# Fitting a nanobody to the helical face of an Hpt domain

How can a binder cover exposed hydrophobic side chains without stranding the polar groups around them? A helical face of an Hpt domain-containing protein from Spirosoma poses this problem: leucine, methionine, proline and tryptophan lie beside arginines and acidic residues, which are costly to bury without a partner.

Target sequence: MADSDSVVSHVIDYQRLNELYDGDTEQIASLFELFLDETFPDFQDIDTKIDQHSWPEVASQAHKLLPWVGMVGLTTLETNLRSIEAQVADGAGKEEILATWNQFKTGLNQAIPLIRQELVKLTS

Starting nanobody: EVQLVESGGGLVQPGRSLTLSCAASGFISDYPQMGWYRQAPGKQRELVAAIILEIIIYADSVKGRFTISRDNAKNSIYLQMNSLRPEDTALYYCAAIDSEGIRKYWGQGTQVTVSS

Folding the sequences together gives this model.
């Protein structure tokens, strides 16, 4: 039986957050707020780049998203973005790159409400 | 590995100003976060100010008095501290998160003492 705290810990890497912020809940809350408010103005850009076969731009945009997901503890999403960069560098086809990108989008959609939930807990 | 060297600390009277500097070993434009922290005796280390990608945040206790800035050409960040108070007395640390967003690195610290 998984509860919401178990699901959150599978999505949010608390070991990473502790390594970066040493348990400073105010700083973590500020980062979550920034992530929710300022994040991913261009994540839809990658969809367009994939459709246009603009592979160097796909890799560049994936690279720009890496520090955001890393700093808020979304380490599975971090892995997805590194895979996209590697796939572009290795000359992978559109189908493979799009599959990894869809995994990222699914994970991001799952993560956003959990980050919001955690922000509420940190600020209550 | 990131190497950070702080400077500019000292003893000052209340109401005066100091500028802290932090020189980094890598290109600071590659670091997603750099900032200043401080630790007073017997207290936890606390965030003072940070630059996160292009966004600046401040602790409430220093808003309006302290300003963080970045100079990519000198590969440094700065903390301009105005209207200093005795409660600002602390060891001030520069910190950076590496270009991959995985690890945080700290300088050795520079002491700021505000005493009448």
């Amino acid at each position: 039986m998984a509860d919401s705290d178990s699901v959150v810990s599978h999505v949010i890497d608390y070991q990473r957050l502790n390594e970066l912020y040493d348990g400073d809940t105010e700083q973590i809350a500020s980062l979550f707020e920034l992530f929710l408010d300022e994040t991913f103005p261009d994540f839809q850009d990658i969809d367009t780049k994939i459709d246009q076969h603009s592979w160097p731009e796909v890799a560049s945009q994936a690279h720009k998203l890496l520090p955001w997901v890393g700093m808020v503890g979304l380490t599975t999403l971090e892995t997805n973005l590194r895979s996209i960069e590697a796939q572009v560098a290795d000359g992978a086809g559109k189908e493979e790159i799009l599959a990894t990108w869809n995994q990222f989008k699914t994970g991001l959609n799952q993560a956003i409400p959990l980050i919001r939930q955690e922000l509420v807990k940190l600020t209550s | 590995e990131v190497q950070l060297v702080e400077s500019g600390g000292g003893l000052v009277q209340p109401g005066r100003s100091l500028t802290l500097s932090c020189a980094a070993s890598g290109f600071i434009s590659d670091y997603p976060q750099m900032g200043w922290y401080r630790q007073a005796p017997g207290k936890q280390r606390e965030l003072v100010a940070a630059i996160i990608l292009e966004i600046i945040i401040y602790a409430d206790s220093v808003k309006g008095r302290f300003t963080i800035s970045r100079d990519n050409a000198k590969n440094s960040i700065y903390l301009q501290m105005n209207s200093l108070r005795p409660e600002d007395t602390a060891l001030y640390y520069c910190a950076a998160i590496d270009s991959e967003g995985i690890r945080k690195y700290w300088g050795q610290g520079t002491q700021v003492t505000v005493s009448s």

Every structure here, and every gain, loss or lack of effect, is computed rather than measured. Residues are numbered sequentially along each chain, without an antibody numbering scheme. Each step mutates the best design so far, called the reference, and is compared with it.

## CDR1 and CDR2 on the hydrophobic patch

Step 1 changes the binder's glutamine 33 to asparagine, in CDR1, and predicted affinity is far lower. The glutamine only grazes target Tyr21, Gln27 and Met71, yet with an amide one methylene shorter, the binder cannot be placed reliably. Such faint contacts do not explain the loss. Gln33 stays.

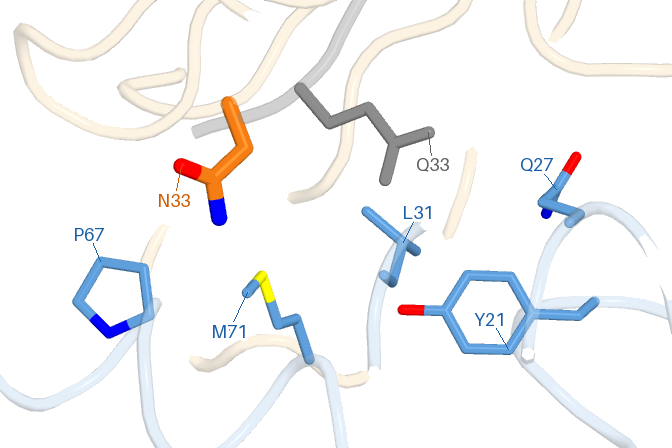
Glutamine 33 (gray) to asparagine (orange), with target Tyr21, Gln27, Leu31, Pro67 and Met71 in blue. Here and below, any dashes link polar atoms that lie close in one sampled model; only those that persist from model to model count as bonds in the text.

Step 2, isoleucine 55 to valine in CDR2, leaves the score about level. Isoleucine rests against target Leu34 and Glu38, while valine reaches only Leu34. The contact between isoleucine and Glu38 seems to be worth little, and the reference is unchanged.

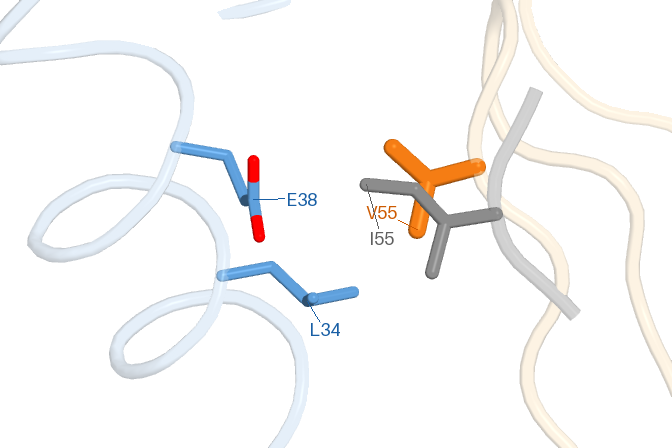
Isoleucine 55 to valine, beside target Leu34 and Glu38.

Step 3 takes proline 32 to alanine in CDR1 and is far superior by the score. Proline touches target Pro67 and Met71; alanine keeps only Met71. Elsewhere, binder Ile52 gains target Trp68, and the backbone of binder Glu100 loses its hydrogen bond to target Arg82. Removing the rigid ring may let the loops settle more comfortably. Ala32 is carried forward.

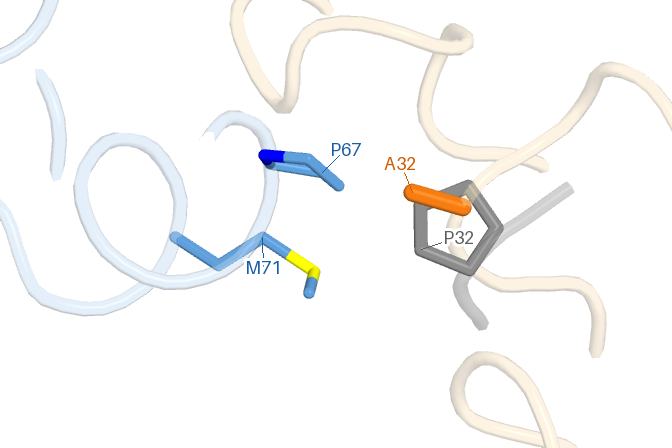
Proline 32 to alanine, with target Pro67 and Met71.

In step 4, isoleucine 52 to leucine in CDR2 gives a much lower predicted affinity. Both isomers meet target Leu31, Trp68 and Met71, so the contacts offer no explanation. Moving the branch away from the beta carbon may spoil the local fit. The reference keeps Ile52.

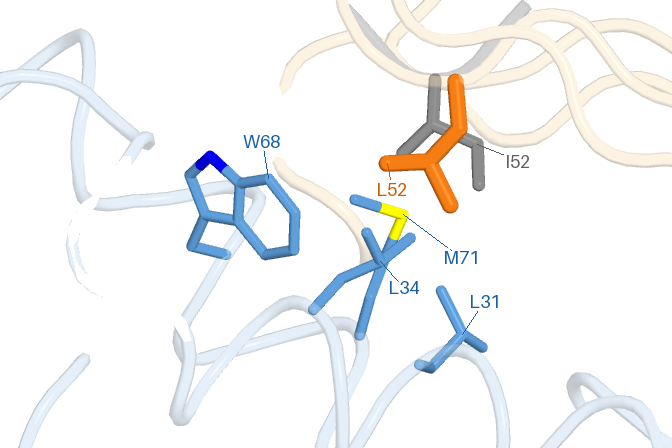
Isoleucine 52 to leucine, among target Leu31, Leu34, Trp68 and Met71.

## CDR3 and CDR1 around target Pro67 and Leu20

Step 5 mutates serine 99 to isoleucine in CDR3, and the variant is far inferior by the score. Either residue merely brushes target Pro67, leaving the cause unclear, although a beta-branched side chain could strain the loop. Serine is retained.

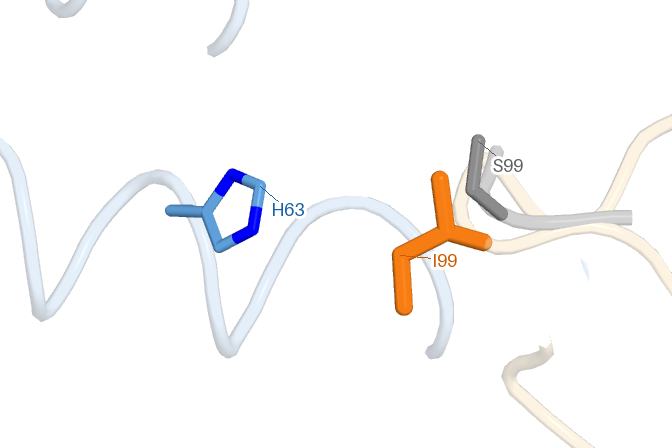
Serine 99 to isoleucine, with target His63.

Step 6 changes alanine 32 to isoleucine, and predicted affinity is sharply lower. Alanine sits against target Met71, whereas the variant has no dependable bound arrangement. Together with the proline result, this suggests that there is little room here. Ala32 remains.

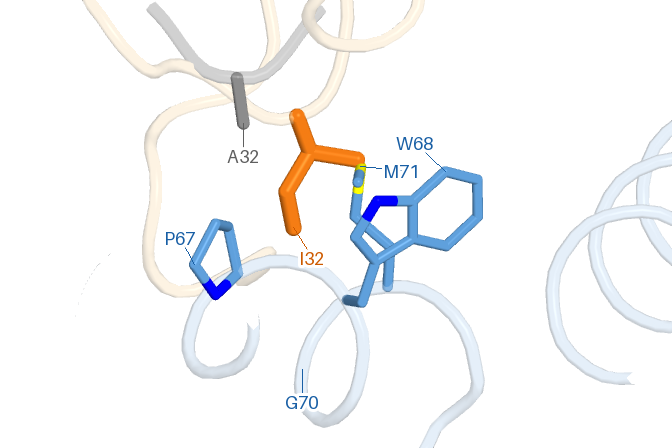
Alanine 32 to isoleucine, overlaid on the reference pose, with target Pro67, Trp68, Gly70 and Met71.

Step 7 pairs glutamine 33 to valine with lysine 104 to phenylalanine in CDR3. It is far inferior by the score and is set aside. Binder Lys104 lies against target Leu20 and hydrogen-bonds to its backbone, which a phenyl ring cannot do. The variant's placement is uncertain, and since the lightly touching Gln33 is also sensitive to replacement, either mutation could be responsible.

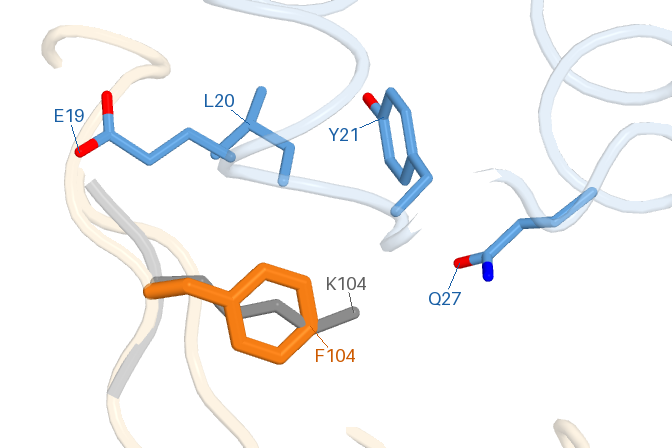
Lysine 104 to phenylalanine, overlaid on the reference pose, with target Glu19, Leu20, Tyr21 and Gln27.

Step 8 combines glycine 101 to phenylalanine and isoleucine 102 to glutamate, both in CDR3. Predicted affinity is far lower, and neither is kept. In the reference, both residues engage target Arg16, glycine by a backbone hydrogen bond and isoleucine by packing. Glutamate might seem a natural partner for arginine, but no convincing complex emerges. Putting a charge at a packing position is a plausible cause, though this step cannot isolate it.

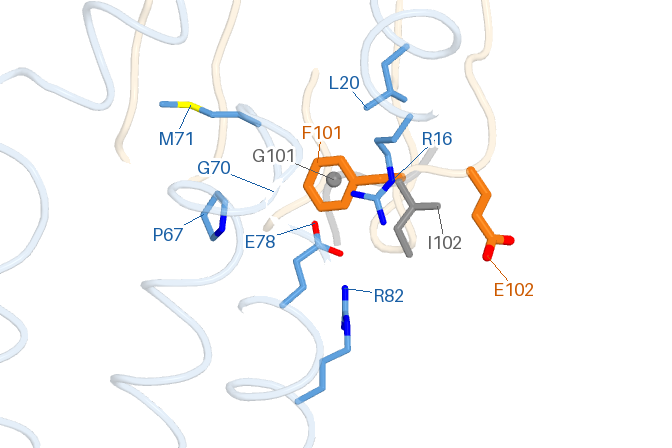
Glycine 101 to phenylalanine and isoleucine 102 to glutamate, with target residues including Arg16, Pro67, Met71 and Arg82.

## CDR2 at target Trp68, CDR3 at target Arg82

Step 9 changes isoleucine 52 to valine and leucine 53 to aspartate in CDR2, and predicted affinity is higher. Valine, beta-branched like isoleucine, preserves contact with target Leu31, Trp68 and Met71. Aspartate lies against target Trp68, as leucine does, and adds a hydrogen bond, for which the indole NH is a natural donor. Binder Ile57 also gains target Ser30 and Leu34. The credit cannot be divided, and both mutations enter the reference.

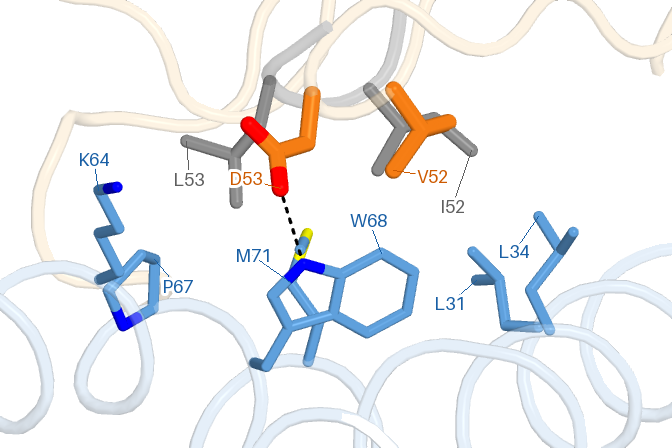
Isoleucine 52 to valine and leucine 53 to aspartate, with target residues including Leu31, Trp68 and Met71.

Step 10, serine 99 to tyrosine, is inferior by the score. Where serine hardly reaches target Pro67, tyrosine contacts His63, Leu66 and Pro67, hydrogen-bonds to His63 and Glu85, and makes a backbone hydrogen bond to Arg82. However, binder Val52 loses target Leu31, binder Ile57 loses target Ser30, and the bond from binder Asp53 to target Trp68 disappears. The gains in CDR3 appear to come at the expense of CDR2, and Ser99 stays.

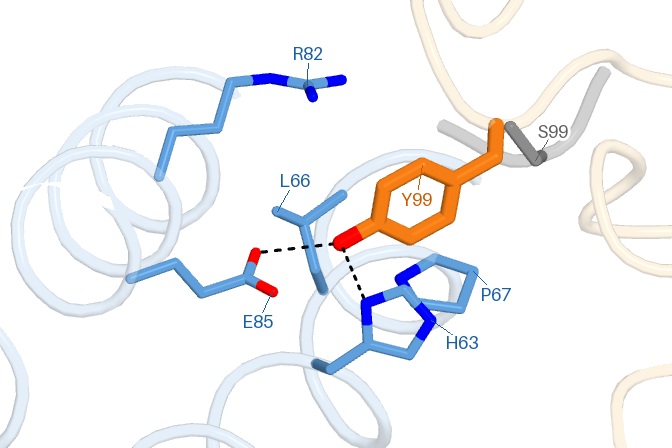
Serine 99 to tyrosine, with target His63, Leu66, Pro67, Arg82 and Glu85.

Step 11 joins isoleucine 55 to valine with glycine 101 to phenylalanine, and predicted affinity is essentially unchanged. Valine keeps target Leu34. Phenylalanine gives up glycine's backbone bond to target Arg16 and only skims Arg16 and Arg82. Binder Ile102 gains target Leu66 and Pro67, but binder Asp53 loses its hydrogen bond, and binder Glu100 trades a salt bridge with target Arg82 for a backbone bond. These shifts may cancel. The reference stands, and the tolerance of Phe101 points toward Glu102 as the trouble in step 8.

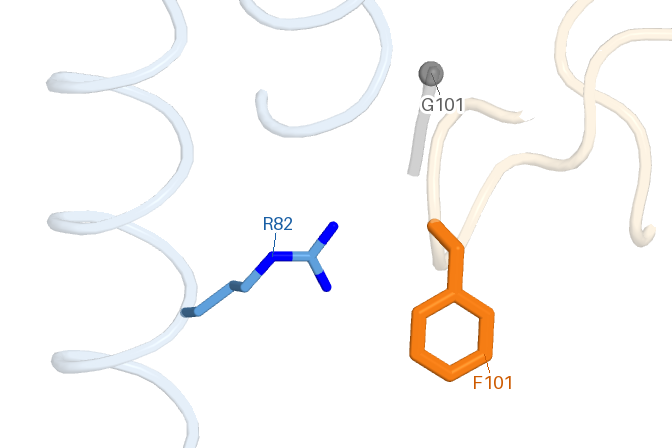
Glycine 101 to phenylalanine beside target Arg82, with the earlier binder overlaid on the new pose.

Step 12 combines isoleucine 55 to phenylalanine with glycine 101 to phenylalanine and is superior by the score. The ring at 55 extends contact from target Leu34 to Glu38 and Trp68, while binder Phe101 again makes only glancing contact. Binder Ile57 gains target Leu31, and binder Ser99 settles against target Pro67. This variant differs from the previous one only at 55, so the broader aromatic surface there probably supplies the advantage. Both phenylalanines are carried forward.

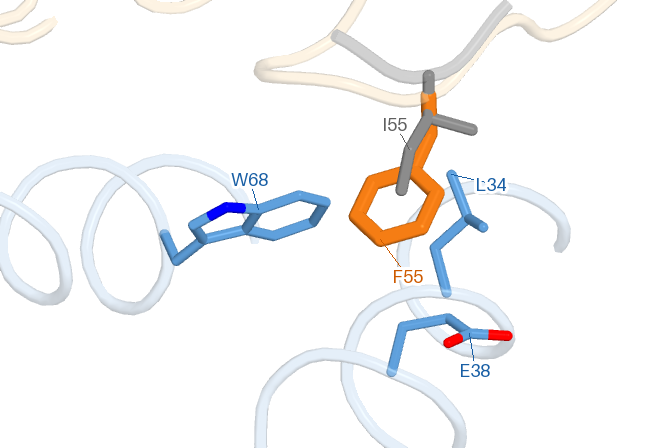
Isoleucine 55 to phenylalanine, with target Leu34, Glu38 and Trp68.

## The surface around target Met71 and its flanks

Step 13 makes alanine 32 to valine and serine 99 to tyrosine, and predicted affinity is lower. Valine loses alanine's contacts with target Pro67 and Met71. Tyrosine spreads beyond serine's Pro67 contact onto target Leu20, Gly70 and Met71, and hydrogen-bonds to Tyr21. The binder shifts: its Val52 leaves target Leu31 and Trp68, and its Asp53 loses the hydrogen bond. Added bulk may be displacing CDR2. Neither mutation is adopted.

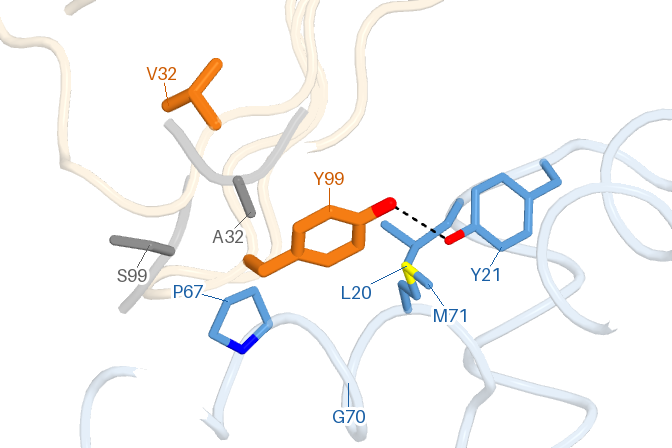
Serine 99 to tyrosine and alanine 32 to valine, with target Leu20, Tyr21, Pro67, Gly70 and Met71.

With tyrosine 31 to phenylalanine in CDR1 and phenylalanine 55 to tyrosine, step 14 is about equal by the score. Neither residue at 31 holds a lasting contact, and either ring at 55 covers target Leu34, Glu38 and Trp68. The hydroxyl groups seem to matter little, and the reference is retained.

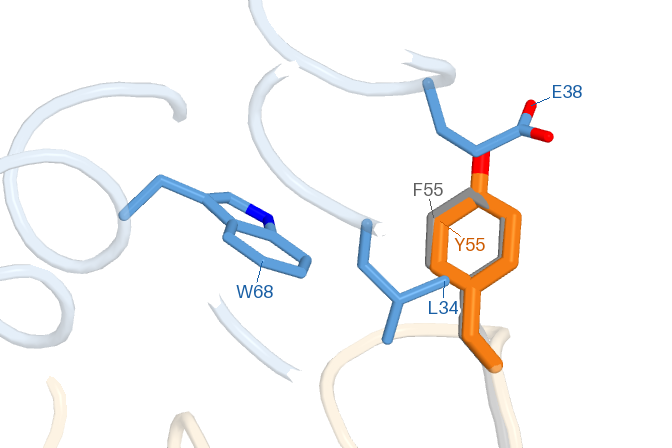
Phenylalanine 55 to tyrosine, with target Leu34, Glu38 and Trp68.

Step 15, serine 99 to glycine with isoleucine 102 to phenylalanine, is inferior by the score. Glycine loosens the contact with target Pro67. Phenylalanine keeps isoleucine's target partners, Arg16, Pro67, Gly70 and Met71, and adds Leu66 and Glu78. Binder Glu100 regains its salt bridge, but binder Ala32 loses target Pro67 and binder Asp53 its hydrogen bond. Either a floppier loop or a crowding ring could be at fault, and both mutations are dropped.

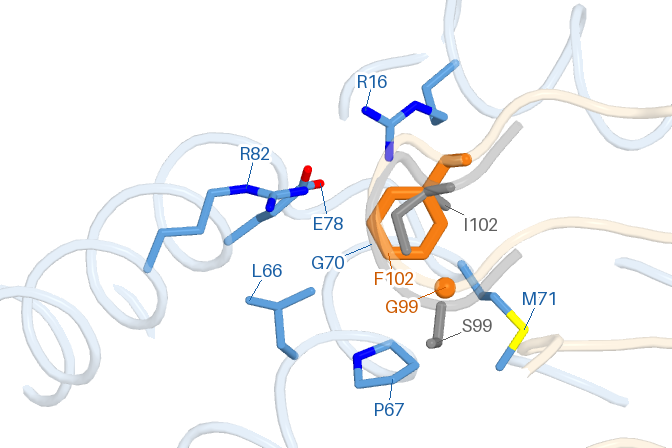
Isoleucine 102 to phenylalanine and serine 99 to glycine, with target residues including Arg16, Leu66, Pro67 and Glu78.

Step 16 changes phenylalanine 55 to isoleucine and serine 99 to threonine, giving lower predicted affinity. Isoleucine holds target Leu34 and Glu38 but not Trp68, while threonine touches Pro67 as serine does. Binder Asp53 loses its hydrogen bond, and binder Val52 and Ile57 lose target Met71 and Leu31, respectively. This fits a preference for a ring at 55, though threonine may contribute. The reference stays.

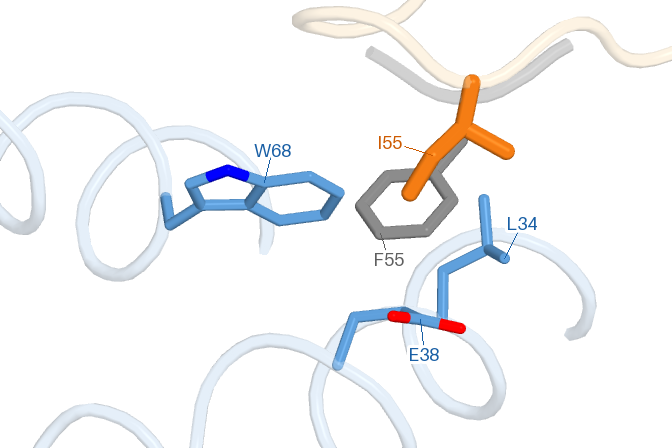
Phenylalanine 55 to isoleucine, with target Leu34, Glu38 and Trp68.

Step 17 pairs isoleucine 102 to asparagine with lysine 104 to tyrosine and is far inferior by the score. It removes both the hydrocarbon spanning target Arg16, Pro67, Gly70 and Met71 and the lysine that bonds to the backbone of target Leu20. No trustworthy pose remains, and either loss could account for the result. Neither mutation is kept.

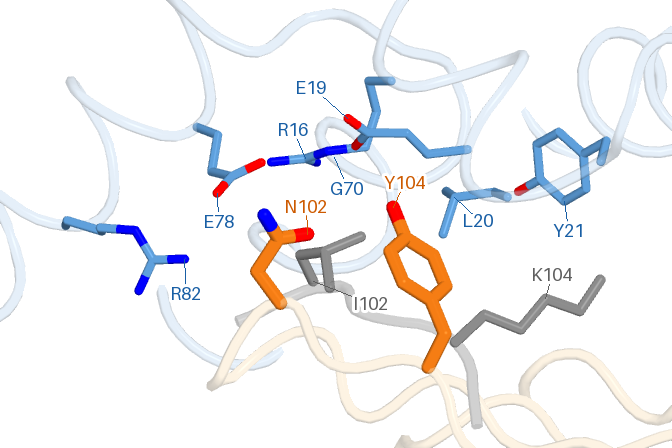
Isoleucine 102 to asparagine and lysine 104 to tyrosine, overlaid on the reference pose, with target residues including Arg16, Leu20 and Gly70.

## The whole interface

The best design is that of step 12, with a predicted affinity far higher than the start and a confidently modelled interface. It differs from the start by Ala32, Val52, Asp53, Phe55 and Phe101.

Final sequence: EVQLVESGGGLVQPGRSLTLSCAASGFISDYAQMGWYRQAPGKQRELVAAIVDEFIIYADSVKGRFTISRDNAKNSIYLQMNSLRPEDTALYYCAAIDSEFIRKYWGQGTQVTVSS

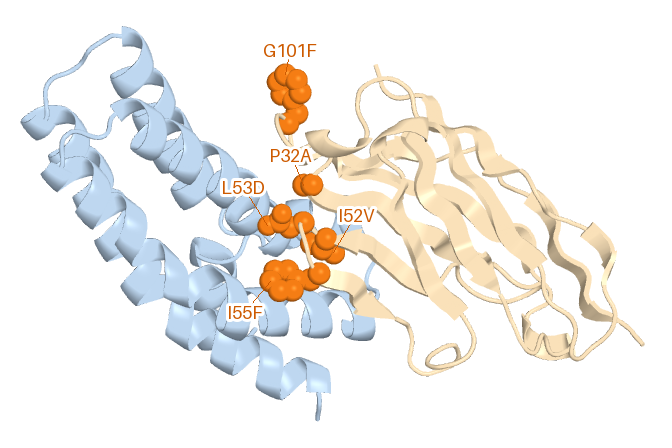
The final complex, with the target pale blue, the binder pale orange and the side chains that differ from the start as orange spheres.

The predictions favor compact side chains over target Pro67 and Met71: alanine at binder position 32 and serine at 99. Around target Trp68, they favor beta-branched valine at 52 together with a hydrogen-bond acceptor, aspartate, at 53, and either phenylalanine or tyrosine at 55. Binder Ile57 extends this nonpolar cover over target Leu31 and Leu34.

In CDR3, the favored design keeps aliphatic Ile97 and Ile102 against target Met71 and a hydrogen-bonding Lys104 at target Leu20, although 97 is never varied and the other two change only in paired mutations. Binder Tyr37 and the Glu100 backbone add hydrogen bonds to target Gln27 and Arg82, respectively.

The predictions argue against shortening binder Gln33, against leucine at 52, against bulk at 32 or 99, and probably against a polar residue at 102. Extra CDR3 contacts bring no predicted benefit in the variants where CDR2 also loses its hydrogen bond to target Trp68.